# Mutating a three-helix minibinder against a putative acyl-CoA thioester hydrolase

A phenylalanine in a target loop meets all three helices of the starting 69-residue minibinder. The target, a putative acyl-CoA thioester hydrolase from Bacillota, also offers an acidic helix, a stretch of β-strand and an arginine-rich helix.

Target sequence: MRSKKGEEDMRREKRVSDSSVETMHAVRPVHLNGAGRLFGGQLMEWLDEVAGLVGRRHAEHNITTASVDNLRFIHGVYLDEVVVVIGKATYVGKTSMEVRVDTYVESKDGMRRPINRAYFTMVALDEKDKPTEIPGLLIETEEEKWEWDAAKKRREMRIKRRKEGF

Starting binder: NEEIIIFDIEQLLRSGKFNEEVAKEFLYEIFKHYGGYDEEEVDERVEYYLDRIMKRVKAQKILEEEEEN

Computed backbone of the complex, before any changes:
């Protein structure tokens, strides 16, 4: 028999692993800026694509990036290098969620060097572009609990900064 | 450093200091600077990035409204 929690909550929950995404992109000439490095706008869109795929899988609705934390591209990425982008859900609110996006550059020998870890806050929207409720996130491991708690702190800090007008 | 320039345009839109028209002008200048693109390619790139940026800016406003109740 399902617990009384299931009847009272009525909210579906989904696992972190149900929505995780990994993609890879080879840097081609069309991606380069005039200095021969990967254009940061292109890299941002690759990260946003992964965050959106994670969000789409979890939310089961259209989802759009509303905020990004810790987005910094201080190292150049060059022709024929491979960019690996890995996303996973860290926190789910009522109509929004956070996706952690890890970015690496993979060399020809398969070694990966980390270049960025960013946190994308996503908003789920219905067919009329209004916020809509999404499933909860089932926390299964201590690492996932730590990620959830850290994400809550990031959310609290974002809201505090906005209210202080900075 | 053009990564910074694109990101700065998005941040200025988010803060309300830029409007869409100003952001479009800056994107044109960035893509003209890259060279190698004909006018149609520049137009296509500007349209693509501006659309992506504006969608995120709209979503930011929605998130802020939800968080304020």
């Amino acid at each position: 028999m399902r617990s009384k929690k299931g009847e009272e909550d009525m909210r579906r929950e989904k696992r972190v692993s149900d929505s995780s995404v990994e993609t890879m992109h080879a840097v081609r000439p069309v991606h380069l800026n005039g200095a021969g490095r990967l254009f940061g706008g292109q890299l941002m869109e690759w990260l946003d694509e992964v965050a959106g795929l994670v969000g789409r899988r979890h939310a089961e609705h259209n989802i759009t990036t509303a905020s990004v934390d810790n987005l910094r591209f201080i190292h150049g990425v060059y022709l024929d290098e491979v960019v690996v982008v890995i996303g996973k859900a860290t926190y789910v609110g009522k109509t929004s969620m956070e996706v952690r996006v890890d970015t690496y550059v993979e060399s020809k020998d398969g070694m990966r060097r980390p270049i960025n870890r960013a946190y994308f806050t996503m908003v789920a929207l219905d067919e009329k572009d209004k916020p809509t409720e999404i499933p909860g996130l089932l926390i299964e491991t201590e690492e996932e609990k730590w990620e959830w708690d850290a994400a809550k702190k990031r959310r609290e800090m974002r809201i505090k900064r906005r209210k202080e007008g900075f | 450093n053009e990564e910074i320039i694109i990101f700065d345009i998005e941040q200025l839109l988010r803060s309300g200091k830029f409007n869409e028209e100003v952001a479009k002008e800056f994107l044109y200048e960035i893509f003209k600077h890259y060279g190698g693109y004909d006018e149609e390619e520049v137009d296509e790139r500007v349209e693509y990035y501006l659309d992506r940026i504006m969608k995120r800016v709209k979503a930011q406003k929605i998130l802020e409204e939800e968080e304020e109740n």

Every structure and every effect on binding here is a computational call, and none is measured. Each trial mutates the incumbent, the best binder so far, and is compared with it.

## 1. H33Y + R56H

Binder H33, in helix 2, has no steady target contact. R56, in helix 3, packs on target M44 and T65 and forms salt bridges with E45 and D48. In a word, the prediction is worse. The mutant has no reliable pose. A shorter, mostly neutral histidine may fail to reach the acids, though H33Y could contribute.

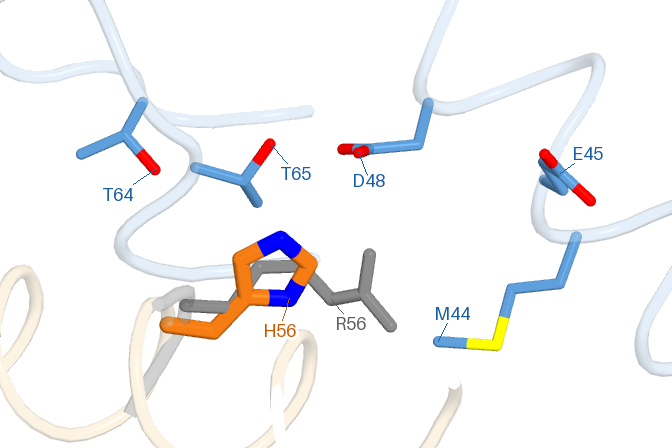
R56H near target M44, E45, D48, T64 and T65, with the old side chain gray, the new one orange and target residues blue. The close-ups each come from a single predicted structure, whose polar contacts are dashed; the description keeps to bonds found in a majority of the models.

## 2. E2Q + E67L

Binder E2 hydrogen-bonds to target N33 and touches F39. E67, ending helix 3, pairs with target R155, R158 and R162 and packs on I159. The computed effect is unfavorable for binding. Q2 makes no lasting contact, and L67 keeps only I159. Removing either charge could explain the loss.

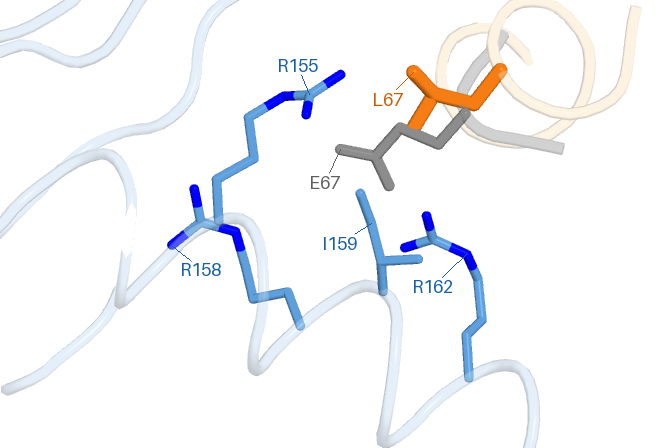
E67L beside target R155, R158, I159 and R162.

## 3. Y49N + R52Y + Q60F

In helix 3, Y49 lies against target F39, G41 and E45 and bonds to the Q42 backbone. R52 pairs with target E45 and D48, and Q60 touches A66. Predicted binding decreases. No dependable pose emerges. Losing the broad Y49 ring is a plausible cause, but it is not isolated.

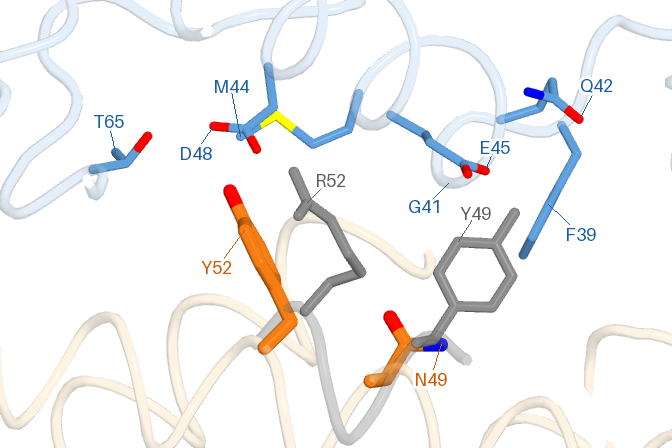
Y49N and R52Y with target F39, G41, Q42, M44, E45, D48 and T65.

## 4. F31R + Q60E

Binder F31, in helix 2, rests on target F39, and Q60 on target A66. The bottom line is poorer predicted binding. The placement is again uncertain. Both mutations put charge against nonpolar side chains, which may be costly.

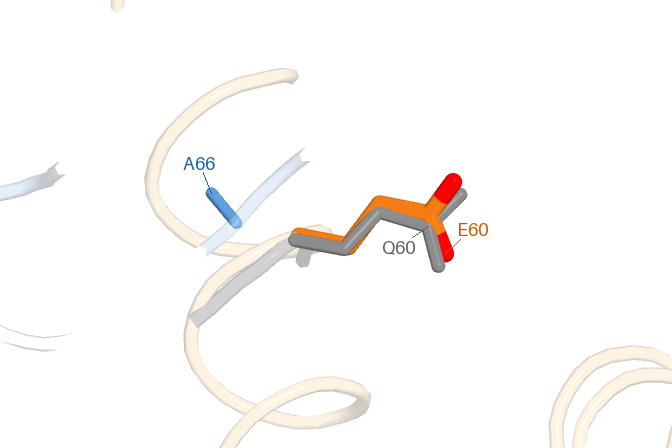
Q60E beside target A66.

## 5. R14W + R56T

Binder R14, in helix 1, hydrogen-bonds to the target A66 backbone, while R56 pairs with E45 and D48. Summed up, the pair is predicted to be worse. W14 spreads over target A66, S67 and V68, but T56 touches only A66, and binder Y49 loses target G41 and Q42. The added packing apparently cannot replace the lost polar contacts.

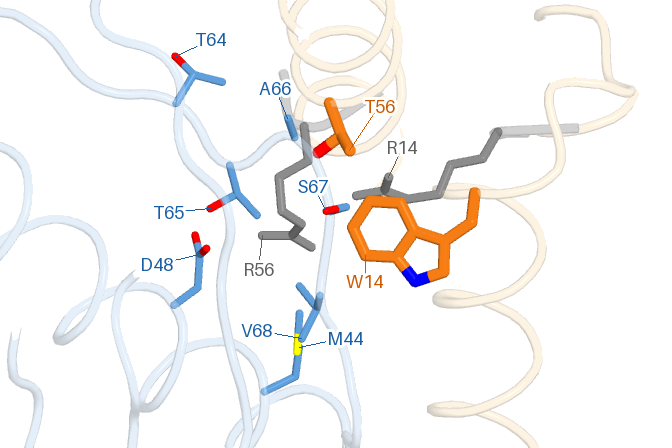
R56T and R14W with target M44, D48, T64, T65, A66, S67 and V68.

## 6. R56N

Binder R56, which spans target M44, T65 and the acidic pair, now changes alone. The modelled effect on binding is unfavorable. The complex cannot be placed with confidence. Asparagine is short and uncharged, suggesting that this position needs arginine's reach, its charge or both.

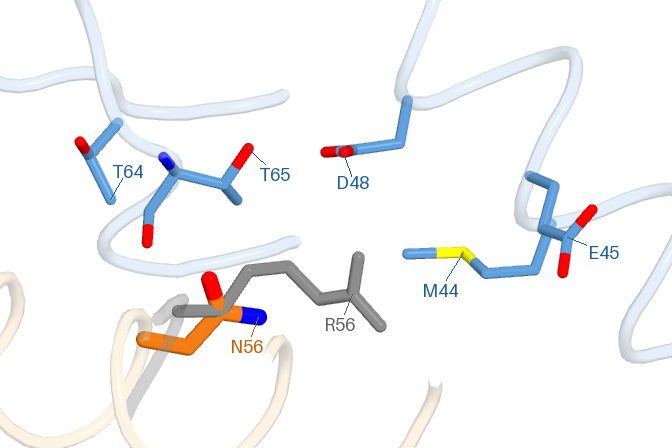
R56N near target M44, E45, D48, T64 and T65.

## 7. E3A + Y48H + R52F

Binder E3 touches target G40, Y48 packs on target E45, and R52 forms salt bridges with E45 and D48. Predicted binding increases, and this becomes the incumbent.

A3 fits against target G40, M44 and F73. Helix 1 gains backbone hydrogen bonds from N1 to target F73 and from E2 to G40, and I6 reaches M44. H48 hydrogen-bonds to target E45, while F52 packs on E45 and D48. The small alanine may let helix 1 settle closer, though no mutation can take sole credit. The salt bridges at position 52 appear dispensable in this combination.

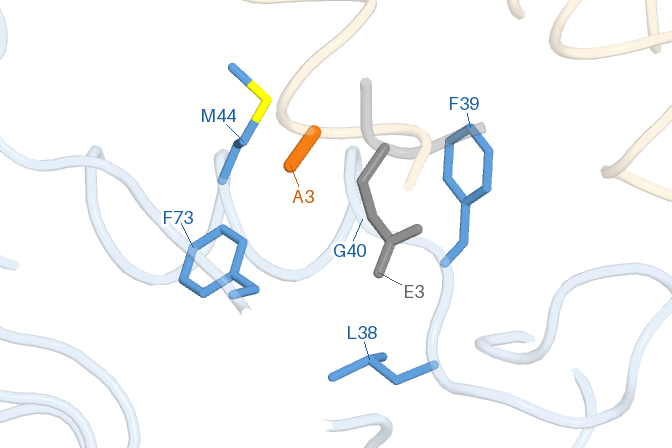
E3A among target L38, F39, G40, M44 and F73.

## 8. E64A

Binder E64, late in helix 3, packs on target R162 without a salt bridge. On balance, predicted binding is about the same, so the incumbent stays. A64 still touches R162, suggesting that the carboxylate adds little.

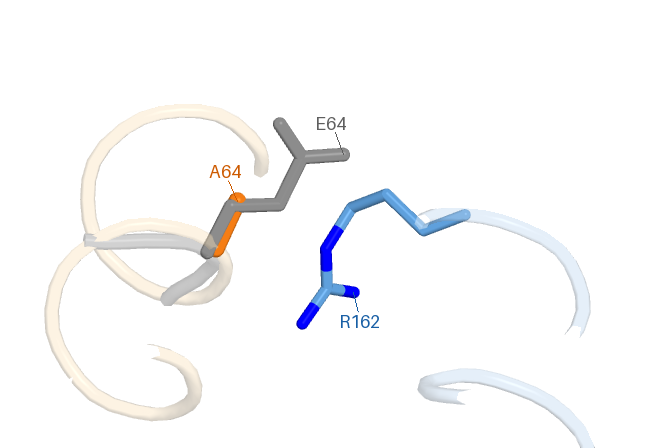
E64A beside target R162.

## 9. N1H + F52Y + R56K

Binder N1 bonds to the target F73 backbone, F52 packs on E45 and D48, and R56 pairs with D48 and touches T65. The short verdict is far worse predicted binding. H1 only grazes F73, Y52 trades E45 for M44, and K56 keeps T65 but loses the salt bridge. Positive charge alone may be insufficient at position 56, although the other mutations cloud that reading.

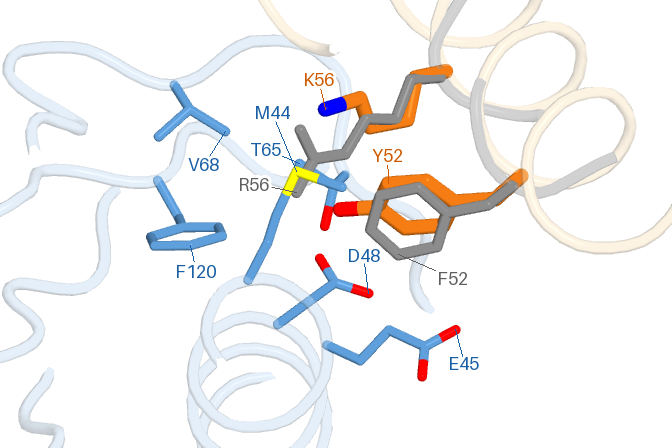
R56K and F52Y with target M44, E45, D48, T65, V68 and F120.

## 10. E64D

Binder E64, resting on target R162, is shortened but keeps its charge. The computed effect is roughly neutral, and the incumbent stays. Both D64 and binder E68 now form salt bridges with R162. Extra ion pairs here bring no clear benefit, perhaps because water competes for them.

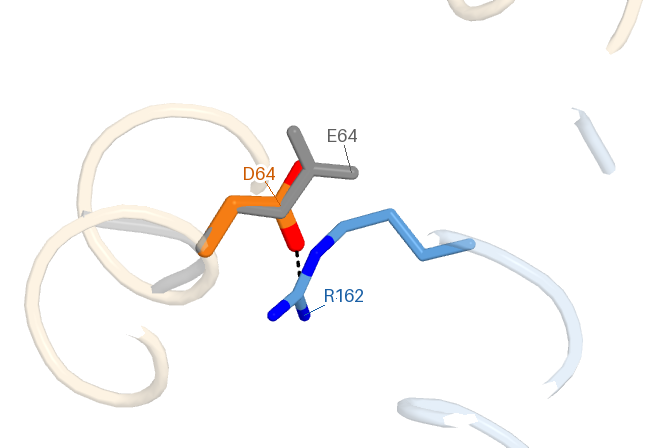
D64 replacing E64 next to target R162.

## 11. I4E + E64V

Binder I4, in helix 1, has no persistent target contact, and E64 leans on target R162. Predicted binding rises, and both mutations are carried forward. E4 packs on target R72, and V64 keeps the R162 contact. An acid near R72 is electrostatically sensible, although no salt bridge appears. Valine may suit the nonpolar stem of R162, but the contributions cannot be separated.

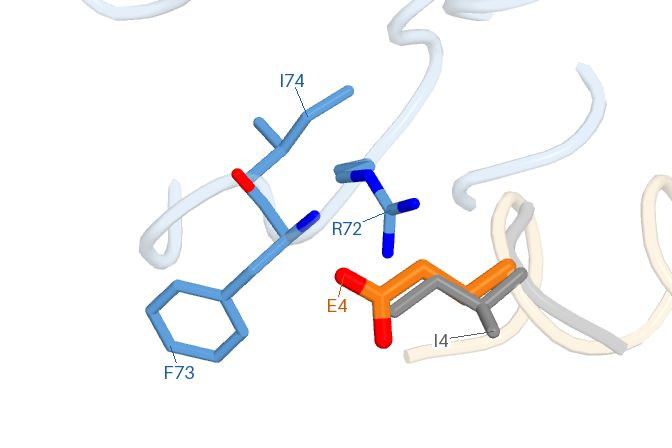
I4E near target R72, F73 and I74.

## 12. Q60Y

In the incumbent, binder Q60 only brushes target A66. The upshot is improved predicted binding, and Y60 joins the incumbent. The ring packs on A66, and binder R14 gains a hydrogen bond to target S67. Tyrosine probably covers this strand better than glutamine. Phenylalanine here in trial 3 came with other mutations, so the hydroxyl's importance remains open.

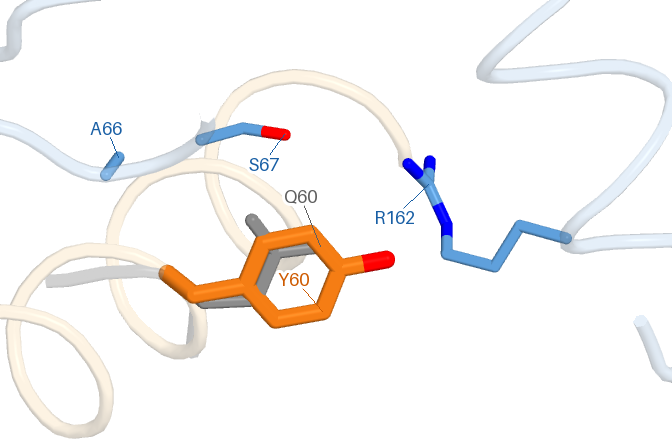
Q60Y with target A66, S67 and R162.

## 13. I6W + F7V

In helix 1, I6 packs on target M44, and F7 on M44, V68 and L71. Put briefly, the prediction is far worse. W6 contacts target G41 instead, and V7 scarcely reaches L71. The binder also loses the link from R14 to target S67 and from R56 to D48. Swapping large and small side chains probably spoils the fit on this hydrophobic patch.

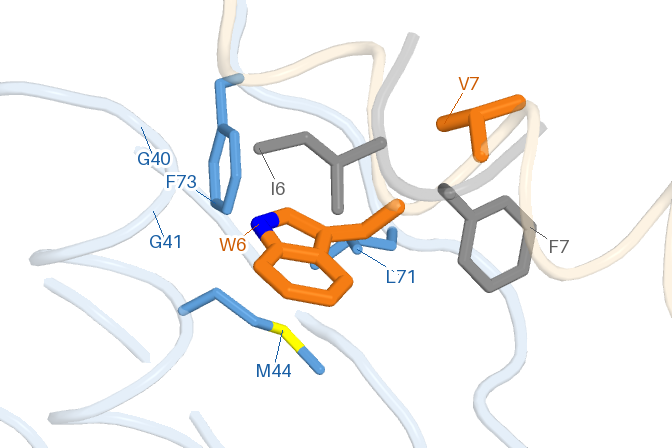
I6W and F7V with target G40, G41, M44, L71 and F73, the old binder laid onto the new pose.

## 14. E10R + A59G

Binder E10 has no steady partner, while A59 sits on target T64 and A66. The modelled effect is strongly unfavorable. R10 merely skims target S67 and V68, G59 makes only faint contacts, and binder Y60 loses A66. Glycine removes a packing methyl group and may loosen helix 3, though R10 could share the blame.

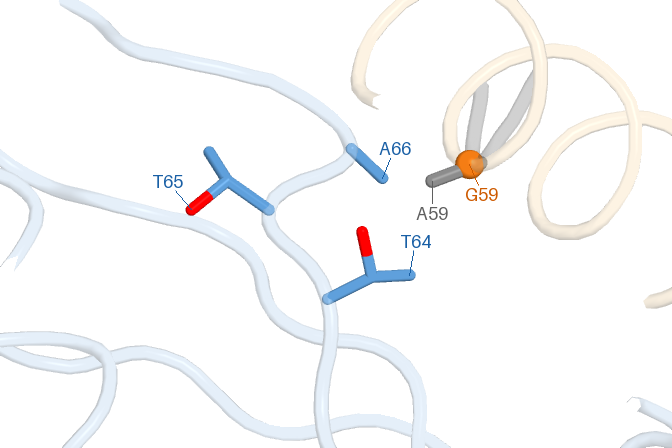
A59G beside target T64, T65 and A66.

## 15. E4D + F7L + F31L

Binder E4 now only grazes target R72. F7 covers target M44, V68 and L71, and F31 rests on F39. Predicted binding shows little change, and the incumbent stays. D4 remains peripheral, L7 keeps M44 and L71, and L31 keeps F39. Leucine seems to supply enough hydrophobic bulk at both positions.

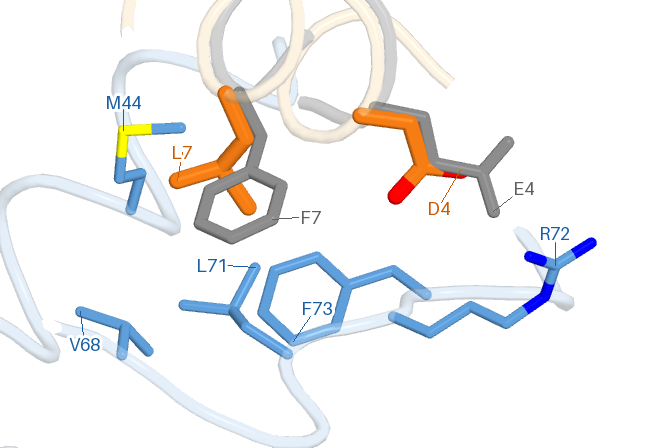
F7L and E4D with target M44, V68, L71, R72 and F73.

## 16. I6L + R56M

Binder I6 packs on target M44, and R56 pairs with D48 and touches T65. The net result is much poorer predicted binding. L6 loses steady contact, while M56 packs on M44 and T65 but cannot form a salt bridge. Both side-chain shape at position 6 and charge at position 56 may matter.

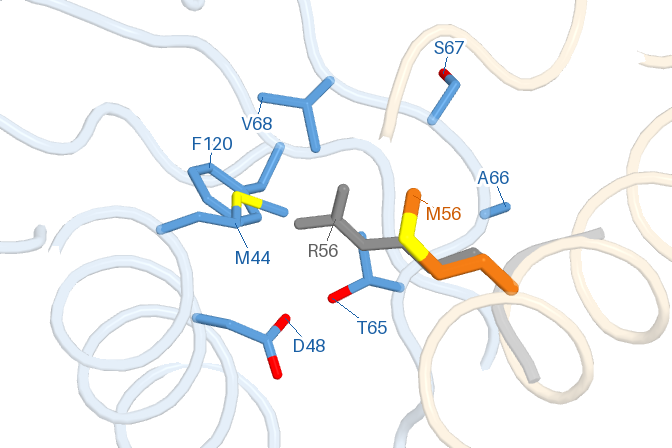
R56M with target M44, D48, T65, A66, S67, V68 and F120.

## What this target wants

The best design comes from trial 12 and carries E3A + I4E + Y48H + R52F + Q60Y + E64V. Its modelled interface is confident, and it is predicted to bind far better than the start.

Final binder: NEAEIIFDIEQLLRSGKFNEEVAKEFLYEIFKHYGGYDEEEVDERVEHYLDFIMKRVKAYKILVEEEEN

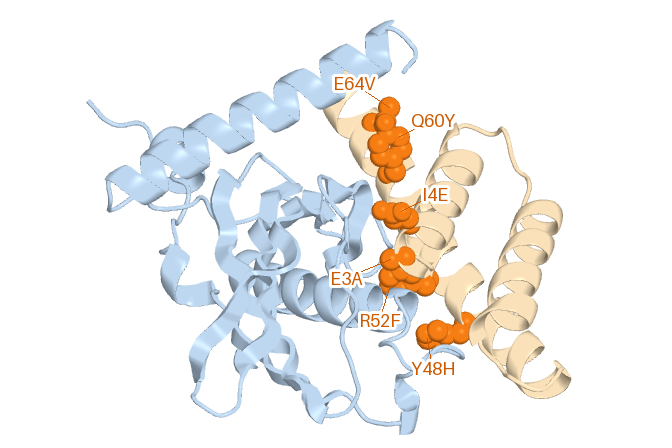
The final complex, with the target pale blue, the binder pale orange and side chains that differ from the start as orange spheres.

The predictions favor arginine at binder position 56, paired with target D48. Every design replacing it fares worse, although only R56N tests it alone. They also favor keeping the acids E2, at target N33, and E67, at R158 and R162.

Around target F39, G40, M44 and L71, the predictions favor closely fitted nonpolar groups: a small residue at binder position 3, isoleucine at 6, and phenylalanine or leucine at 7 and 31. Binder H48, Y49 and F52 surround target E45, with support coming only from combined mutations.

Along the target strand at T64 to S67, the favored set is binder A59, Y60 and R14. Binder I62 and L63 pack nearby throughout the start and final models but are untested. Position 64 is tolerant, and added salt bridges there bring no predicted gain.

The predictions argue against stripping the key charges, and against combinations that shrink Y49, put glycine at 59, place arginine at 31 against target F39, or reshape positions 6 and 7 with tryptophan and valine.